# Antibody substitutions against the FAD assembly factor SdhE

The target, SdhE from Dyella solisilvae: MEVLRTRLRALFKGVDSGDAQAIEERRTPVLQEILLWEFGDDFRQDAQFAPMVDALDKMLDANEGFREHFSLLVRKLTQK

The starting Fv, numbered sequentially along each chain: VH: EVQLVESGGGLVQPGGSLRLSCAASGYTFTSDPIHWVRQAPGKGLEWVARVEPQVGFTSYNQKFKGRFTLSVDNSKNTAYLQMNSLRAEDTAVYYCARGDIDWWGQGTLVTVSS VL: DIQMTQSPSSLSASVGDRVTITCRSSQSLLDENGKDYLHWYQQKPGKAPKLLIYTASKLQSGVPSRFSGSGSGTDFTLTISSLQPEDFATYFCSQADFLTATFGQGTKVEIK

Predicted starting complex, target first:
Amino acid sequence: MEVLRTRLRALFKGVDSGDAQAIEERRTPVLQEILLWEFGDDFRQDAQFAPMVDALDKMLDANEGFREHFSLLVRKLTQK
Amino acid sequence: EVQLVESGGGLVQPGGSLRLSCAASGYTFTSDPIHWVRQAPGKGLEWVARVEPQVGFTSYNQKFKGRFTLSVDNSKNTAYLQMNSLRAEDTAVYYCARGDIDWWGQGTLVTVSS
Amino acid sequence: DIQMTQSPSSLSASVGDRVTITCRSSQSLLDENGKDYLHWYQQKPGKAPKLLIYTASKLQSGVPSRFSGSGSGTDFTLTISSLQPEDFATYFCSQADFLTATFGQGTKVEIK
């Protein structure tokens, strides 16, 4: 978790990570960091990496509850 | 009518393995996450893991990562919890739950004892 | 990791009493839309937990109006305005985000 926290804070350097638009603009790189944290950095080279990022992105587009949980995670990990 | 039915619990020796099943019906299985939550006798609720069935994305309580593996078979509307290297402290009722943990099954008992 | 602390761990009460249970989270559960991702559950012996209150204050369908939830951010309260015989149970709060969920340790409400 501390590795993920560090990587997400880097993505939000110089911006307010409580801002919904800032989170929206960084959704894809945040999803990528979550998957690398869960499956390991070598997953970036796996054939399933890009499809899984895309599927999660579409799931977030379709479901407000998932977007709200996603935003809450980003805030919890990036804000003090 | 939404139903979640856990199965696969039983008695197992320390170091053993069990696979639990959560069979779902009455809704579109891939539309909601499935969680596993456990409760040791006389104790509180402990979240174990969740899966997004459409994507196959899983996340775990760090306490169980490496010993427990959550998977799905979307053709059977079923989630599985593979539990390995079981210890006495893993003795609990294991529940599956849907969505934002708003609909629960009835649980299946796992007993880890010599 | 977010810790959820309930108070008290147990209490004894009589039918008709007003009961309050608190839940405190180690981090704010408030999202940018003003929702608090805090849920309350009831569990009777030998049964699965049942959702009572979602997003801190909203009553789940079929739950009696004597149950209410309040609070925001880190401090939350479940209130039973007039305790009934069927309300003797254990109550849990929970939070979840995109990756994990956490439950409070529970509050047992017993008959006096």

All structures and binding effects here come from computation, not measurement.

## 1. VH Asp32Asn with VL Gln60Ala

Does it matter if VH Asp32 in CDR-H1 and VL Gln60 in CDR-L2, neither in steady contact with the target, become Asn and Ala? The pair is predicted to be very harmful, leaving no reliable binding pose. The contacts do not explain why. The starting design remains the baseline, which changes only when a variant ranks better.

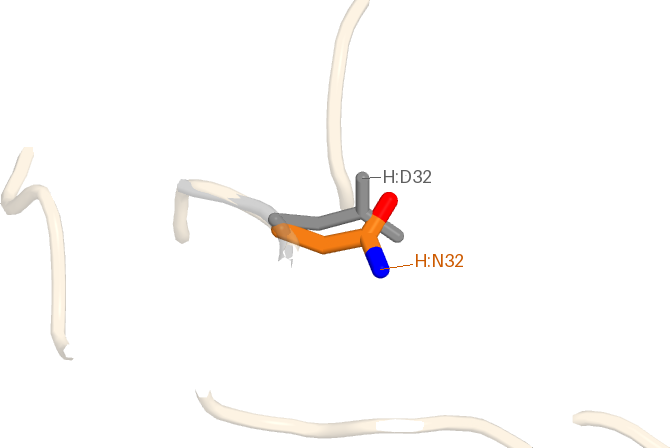
VH Asp32Asn overlaid on the baseline pose, with no target residue near enough to draw (old side chains are gray, new ones orange and target residues blue). Each close-up shows one of several predicted models, with close polar atoms joined by dashes; only those that persist from model to model count as bonds in the text.

## 2. VL Asp31Arg/Phe98Ala

What happens if VL Asp31, near the like-charged target Glu68, becomes Arg while VL Phe98 shrinks to Ala? This CDR-L3 phenylalanine packs against target Leu31, Ile34, Met59, His69, Phe70 and Leu73, and shares a backbone hydrogen bond with His69.

The variant ranks far worse, with no dependable pose. Alanine would leave a hydrophobic pocket largely empty, although the arginine may also contribute.

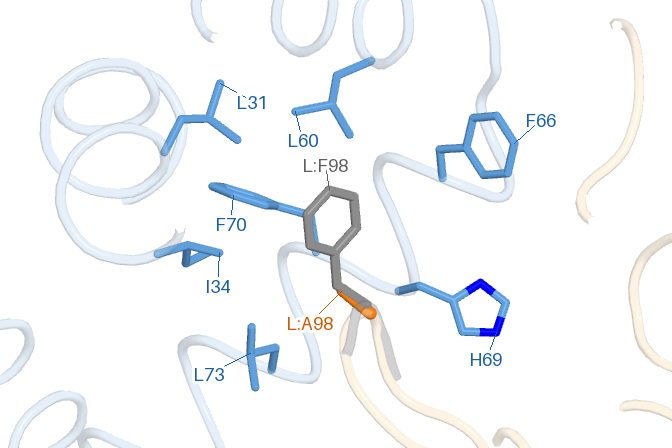
VL Phe98Ala overlaid on the baseline pose, near target Leu31, Ile34, Phe70 and Leu73.

## 3. VL Tyr37Glu

VL Tyr37 in CDR-L1 hydrogen-bonds to target Glu68 and lies against Glu68, His69 and Leu72. Can glutamate stand in?

The substitution is predicted to be harmless, though no improvement, and is not kept. VL Glu37 still touches Leu72 but sits near Glu68's like charge. New hydrogen bonds from VH Lys65 and VL Gln27 to the target backbone may offset this and some lost packing.

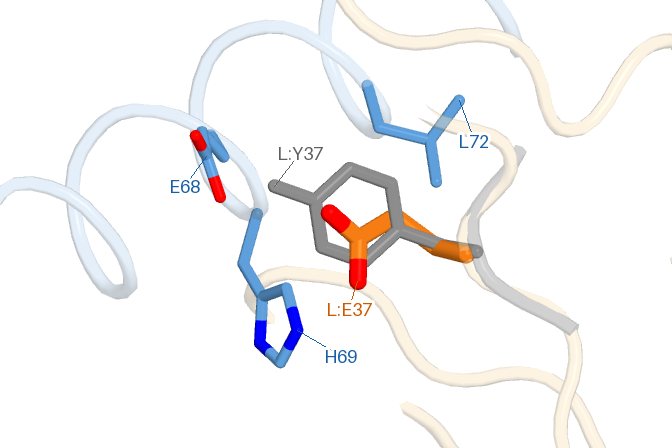
VL Tyr37Glu beside target Glu68, His69 and Leu72.

## 4. VH Glu52Pro/Phe57Tyr with VL Phe98His

In CDR-H2, VH Glu52 rests on target Met59 and Phe66, and VH Phe57 on Ile34, Leu35, Glu38, Phe39 and Leu56. How do Pro and Tyr fare there, with His replacing the pocket-filling VL Phe98?

They rank much worse, and the pose becomes uncertain. Both new rings bring polar groups to greasy surfaces, and proline constrains the backbone, so any could be responsible.

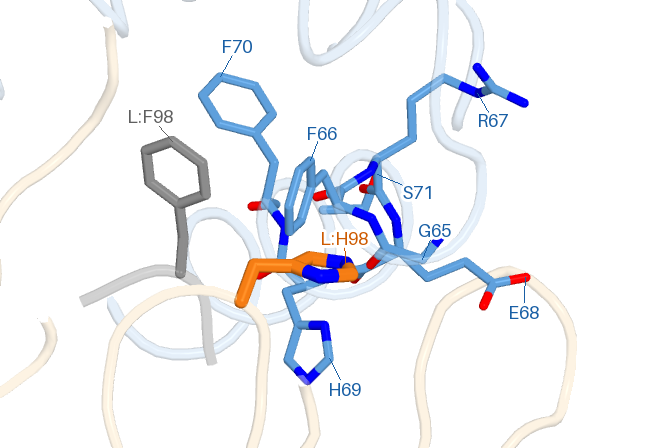
VL Phe98His overlaid on the baseline pose, near target Phe66, His69 and Phe70.

## 5. VL Asp31Lys/Asp97Gln

Can two acids be traded for Lys and Gln? VL Asp31 is near target Glu68, while VL Asp97 in CDR-L3 touches Leu72 and Leu73 and forms a salt bridge with Lys76.

The trade is predicted to be strongly harmful, and no trustworthy complex emerges. Neutral glutamine cannot keep the salt bridge, a plausible cause that cannot be separated from the lysine's effect.

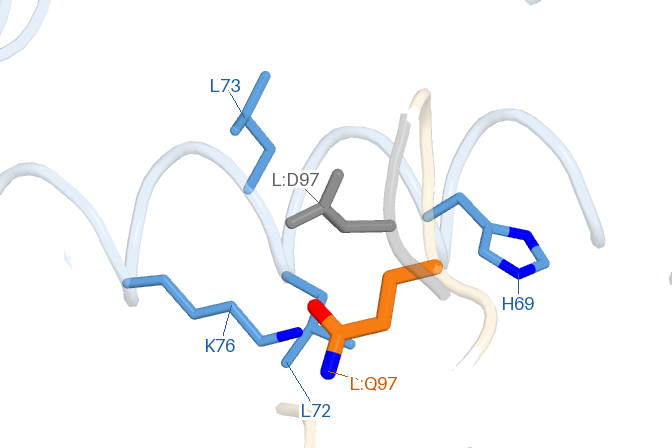
VL Asp97Gln overlaid on the baseline pose, near target Leu72, Leu73 and Lys76.

## 6. VH Ser59Asp with VL Leu30Ile/Phe98Tyr

VH Ser59 grazes target Glu38, VL Leu30 makes a backbone hydrogen bond to target Arg75, and VL Phe98 fills its pocket. What do Asp, Ile and Tyr do in their places?

The variant ranks far worse, without a convincing pose. The aspartate may repel Glu38, or the pocket may lack room for a hydroxyl.

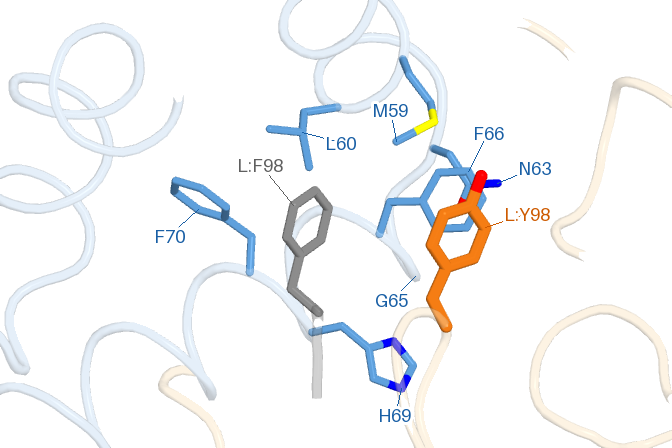
VL Phe98Tyr overlaid on the baseline pose, near target Met59, Leu60 and Phe70.

## 7. VH Phe57Gly with VL Leu30Trp/Tyr37Gln

What if VH Phe57, on the target patch around Leu35, becomes Gly, while VL Leu30 by Arg75 becomes Trp and VL Tyr37 by Glu68 becomes Gln?

This is predicted to be severely harmful, with no settled pose. Since VL position 37 tolerated glutamate, the missing VH ring and the bulky tryptophan are likelier suspects.

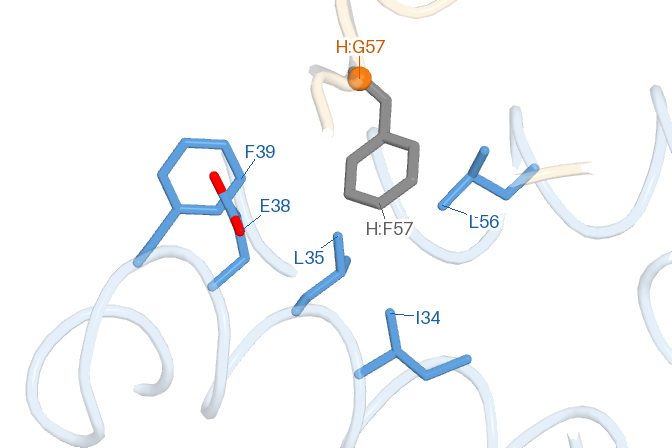
VH Phe57Gly overlaid on the baseline pose, near target Ile34, Leu35, Phe39 and Leu56.

## 8. VH Phe57Tyr/Ser59Asn with VL Leu30Tyr

And if VH Phe57 meets its patch as Tyr, with Asn for VH Ser59 near target Glu38 and Tyr for VL Leu30 at target Arg75?

The combination ranks much worse and cannot be placed reliably. All three side chains grow, so crowding is possible, but none is tested alone.

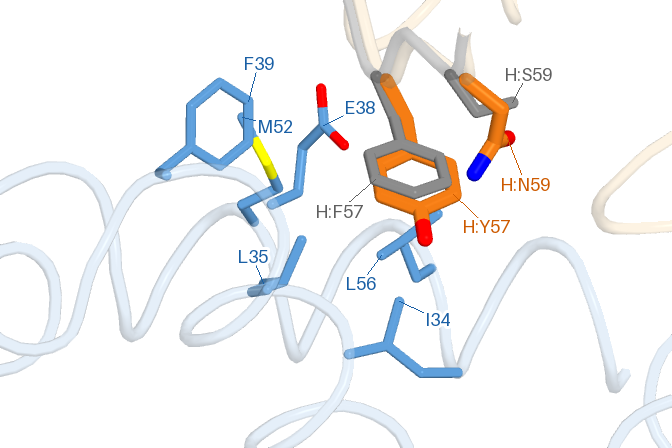
VH Phe57Tyr/Ser59Asn overlaid on the baseline pose, near target Glu38, Phe39 and Leu56.

## 9. VH Glu52Tyr/Gln54Asn with VL Asn33Leu

VH Glu52 lies on target Met59 and Phe66, VH Gln54 has no steady partner, and VL Asn33 brushes target Glu68. What follows from Tyr, Asn and Leu?

The variant ranks better and becomes the baseline. VH Tyr52 covers the same two residues, VH Asn54 just reaches Met59, and VL Leu33 packs against Glu68. VL Gln27 also gains a hydrogen bond to the target Lys76 backbone. A ring probably suits methionine and phenylalanine better than a carboxylate does, but the credit belongs to the set.

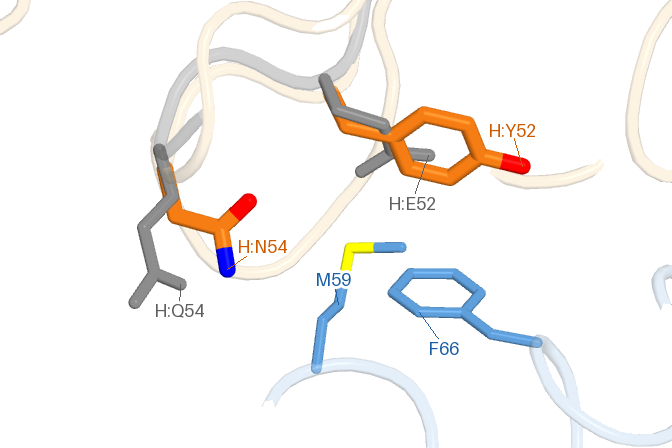
VH Glu52Tyr/Gln54Asn beside target Met59 and Phe66.

## 10. VL Leu33Arg/Asp97Tyr/Phe98Thr

Could Arg, Tyr and Thr replace VL Leu33 on target Glu68, VL Asp97 at target Lys76 and VL Phe98 in the pocket?

The predicted harm is large, and no firm pose remains. Losing both a salt bridge and a pocket-filling ring probably outweighs any attraction between arginine and Glu68.

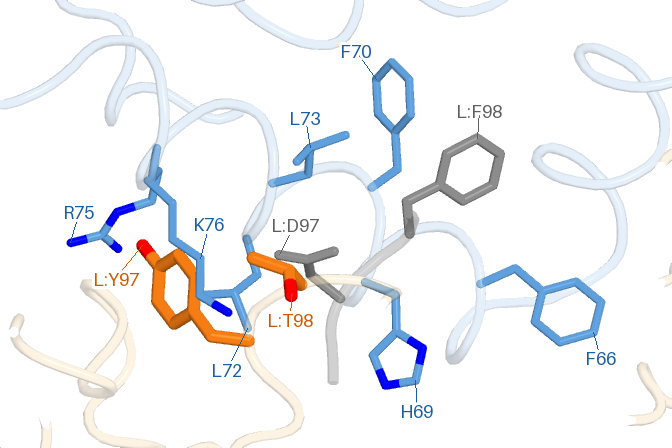
VL Asp97Tyr/Phe98Thr overlaid on the baseline pose, near target Phe70, Leu73 and Lys76.

## 11. VL Ser28Gln/Lys35Arg/Phe98Asp

VL Ser28 skims target Leu72 and Lys76, VL Lys35 pairs with Glu68, and VL Phe98 sits among nonpolar side chains. How do Gln, Arg and Asp compare?

They rank far worse, with the pose unresolved. Burying aspartate's charge in the pocket seems the likeliest cost, though it is not isolated.

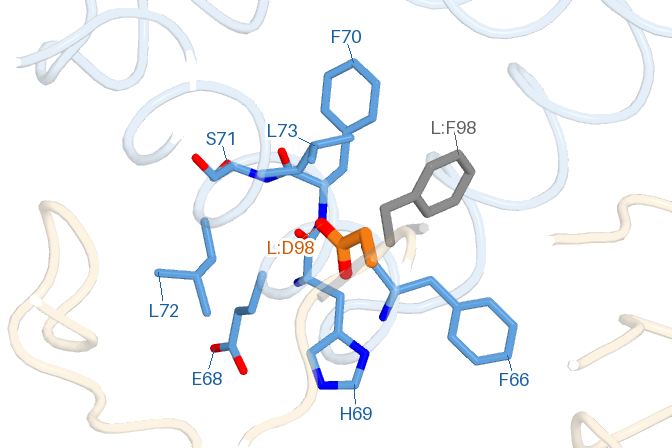
VL Phe98Asp overlaid on the baseline pose, near target His69, Phe70 and Leu73.

## 12. VL Leu99His

VL Leu99 in CDR-L3 nestles against target Ile34, Trp37 and Leu73. Will histidine serve?

This substitution alone is predicted to be very harmful, giving no credible pose. A flat, polar ring probably fits these hydrophobic neighbors less well than branched leucine.

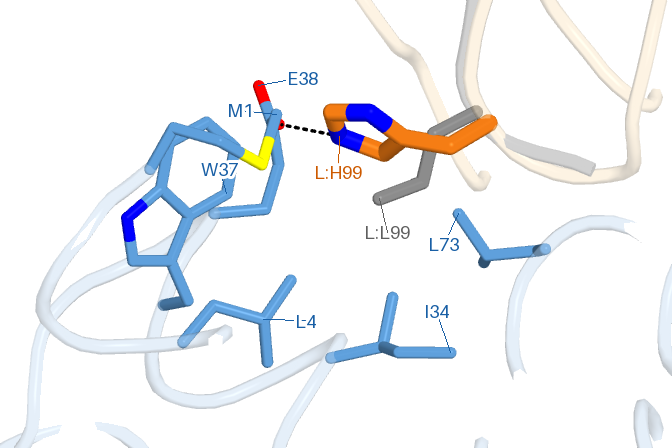
VL Leu99His near target Ile34, Trp37 and Leu73.

## 13. VH Arg50Gly/Phe57Tyr

What comes of Gly for VH Arg50, which only glances target His69, alongside Tyr for VH Phe57 on its patch?

The pair ranks much worse, again without an assured pose. Phe57Tyr has now appeared in three poorly ranked variants, suggesting an unwelcome hydroxyl, though removing the arginine could also unsettle CDR-H2.

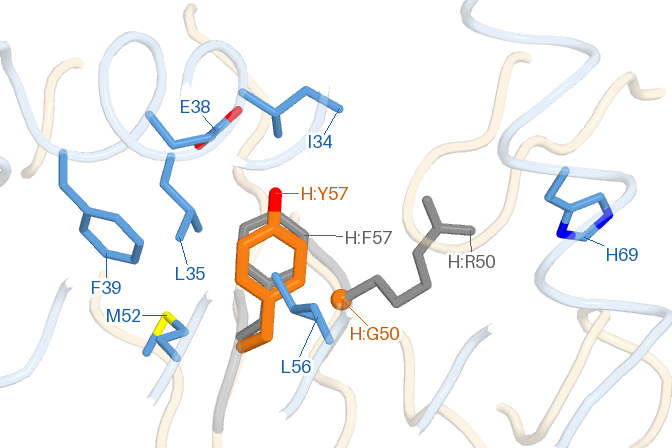
VH Arg50Gly/Phe57Tyr overlaid on the baseline pose, near target Leu35, Phe39 and His69.

## 14. VH Phe57Thr

Can threonine take over VH Phe57's contacts with target Ile34, Leu35, Glu38, Phe39 and Leu56?

The variant ranks far worse and has no reliable pose. This time the effect belongs to one position. Threonine is probably too small and polar to cover the patch.

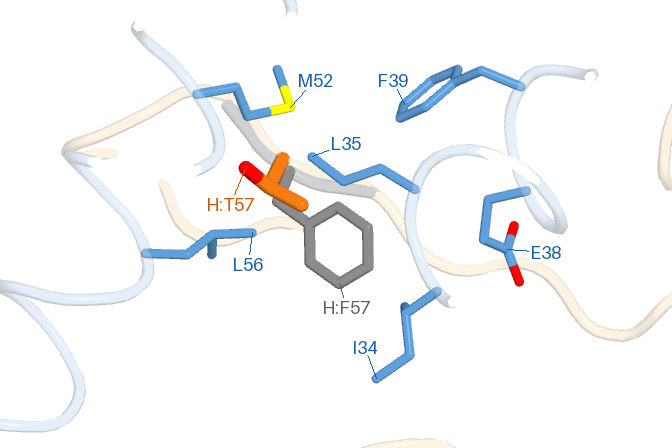
VH Phe57Thr overlaid on the baseline pose, near target Ile34, Leu35, Phe39 and Leu56.

## 15. VH Ile34Met with VL Gly34Asn

Neither VH Ile34 in CDR-H1 nor VL Gly34 in CDR-L1 steadily touches the target. Do Met and Asn make a difference?

Together they are predicted to be helpful, and the baseline takes both. Neither new residue makes steady contact. VL Gln27 gains packing on target Lys76, while VH Val55 loses Met59 and VL Glu32 loses its hydrogen bond to Ser71. These shifts do not clearly explain the gain, which may reflect loop shape.

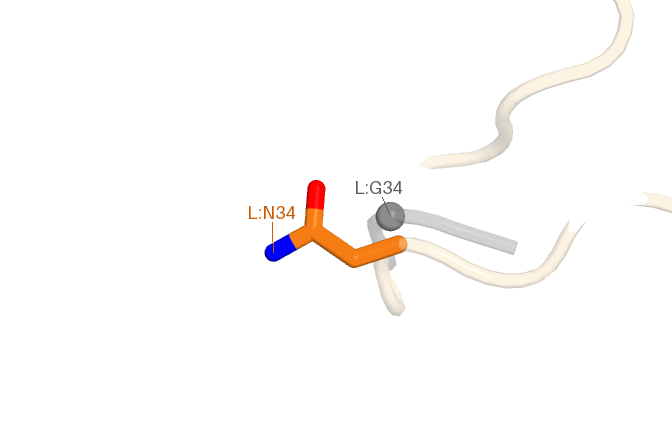
VL Gly34Asn, with no target residue near enough to draw.

## 16. VL Asp31Ser

VL Asp31, which began near target Glu68, has no steady contact in this baseline. What does serine do there?

It ranks better and is carried forward. VL Ser31 hydrogen-bonds to Glu68, while VL Tyr37 gives up its own bond to that residue. VL Lys35 gains a salt bridge with target Glu64, and VH Val55 regains Met59. A small neutral donor likely suits this acidic surface better than another acid.

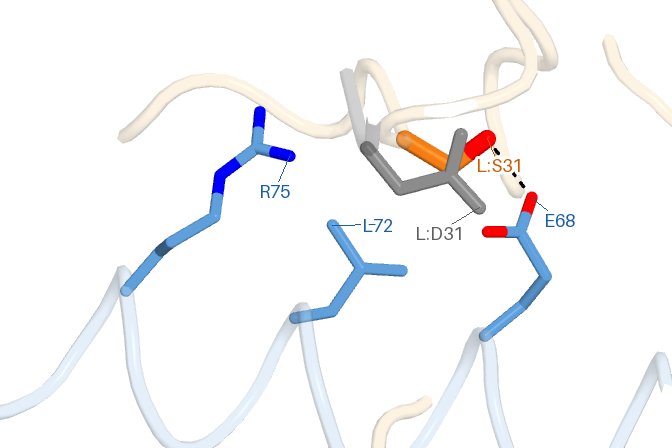
VL Asp31Ser beside target Glu68, Leu72 and Arg75.

## 17. VL Gln27Leu

VL Gln27 in CDR-L1 leans on target Lys76. How does leucine compare?

It is predicted to be harmless but no better, so glutamine stays. VL Leu27 also packs on Lys76, suggesting that either side chain can lie along lysine's hydrocarbon stem.

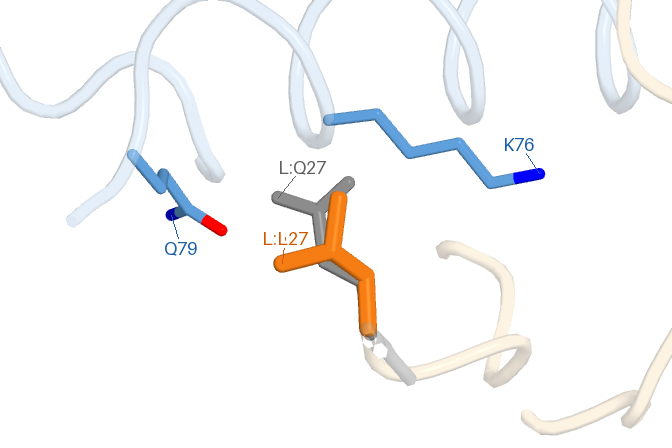
VL Gln27Leu beside target Lys76 and Gln79.

## What the predictions favor against SdhE

The best design is variant 16, carrying VH Ile34Met/Glu52Tyr/Gln54Asn and VL Asp31Ser/Asn33Leu/Gly34Asn. It ranks far better than the start, with a confidently predicted interface.

Its sequence: VH: EVQLVESGGGLVQPGGSLRLSCAASGYTFTSDPMHWVRQAPGKGLEWVARVYPNVGFTSYNQKFKGRFTLSVDNSKNTAYLQMNSLRAEDTAVYYCARGDIDWWGQGTLVTVSS VL: DIQMTQSPSSLSASVGDRVTITCRSSQSLLSELNKDYLHWYQQKPGKAPKLLIYTASKLQSGVPSRFSGSGSGTDFTLTISSLQPEDFATYFCSQADFLTATFGQGTKVEIK

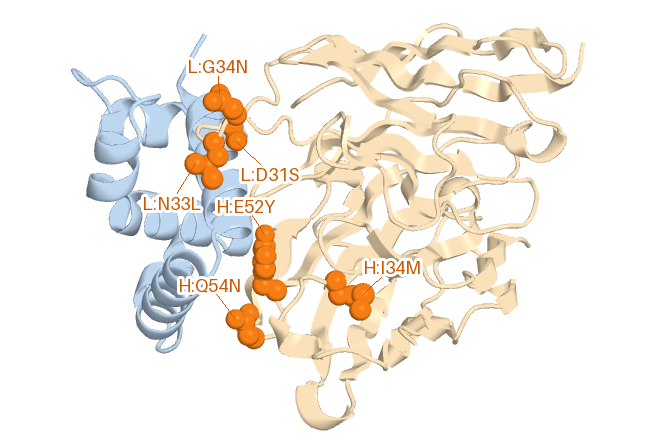
The final complex, with the target pale blue, the binder pale orange and side chains that differ from the start as orange spheres.

The predictions favor a hydrophobic center: phenylalanine at VH 57 against target Leu35, Phe39 and Leu56, leucine at VL 99 against Ile34, Trp37 and Leu73, and phenylalanine at VL 98 in the pocket by Phe70. Single substitutions support the first two, whereas VL Phe98 changes only in combinations. Tyrosine at VH 52, also introduced in a group, extends this surface over Met59 and Phe66.

Around that center, the favored design has a small hydrogen-bond donor at VL 31 for target Glu68, with VL Leu33 packed alongside. It pairs VL Lys35 with target Glu64, VH Lys65 with Glu38, and VL Asp97 with Lys76. VL positions 27 and 37 each tolerate the alternative tested alone.

The predictions argue against smaller or more polar side chains in the center and against an acid at VL 31. Long basic residues there appear only in poorly ranked combinations. Residues outside the interface also need care, since changing them can move the ranking either way.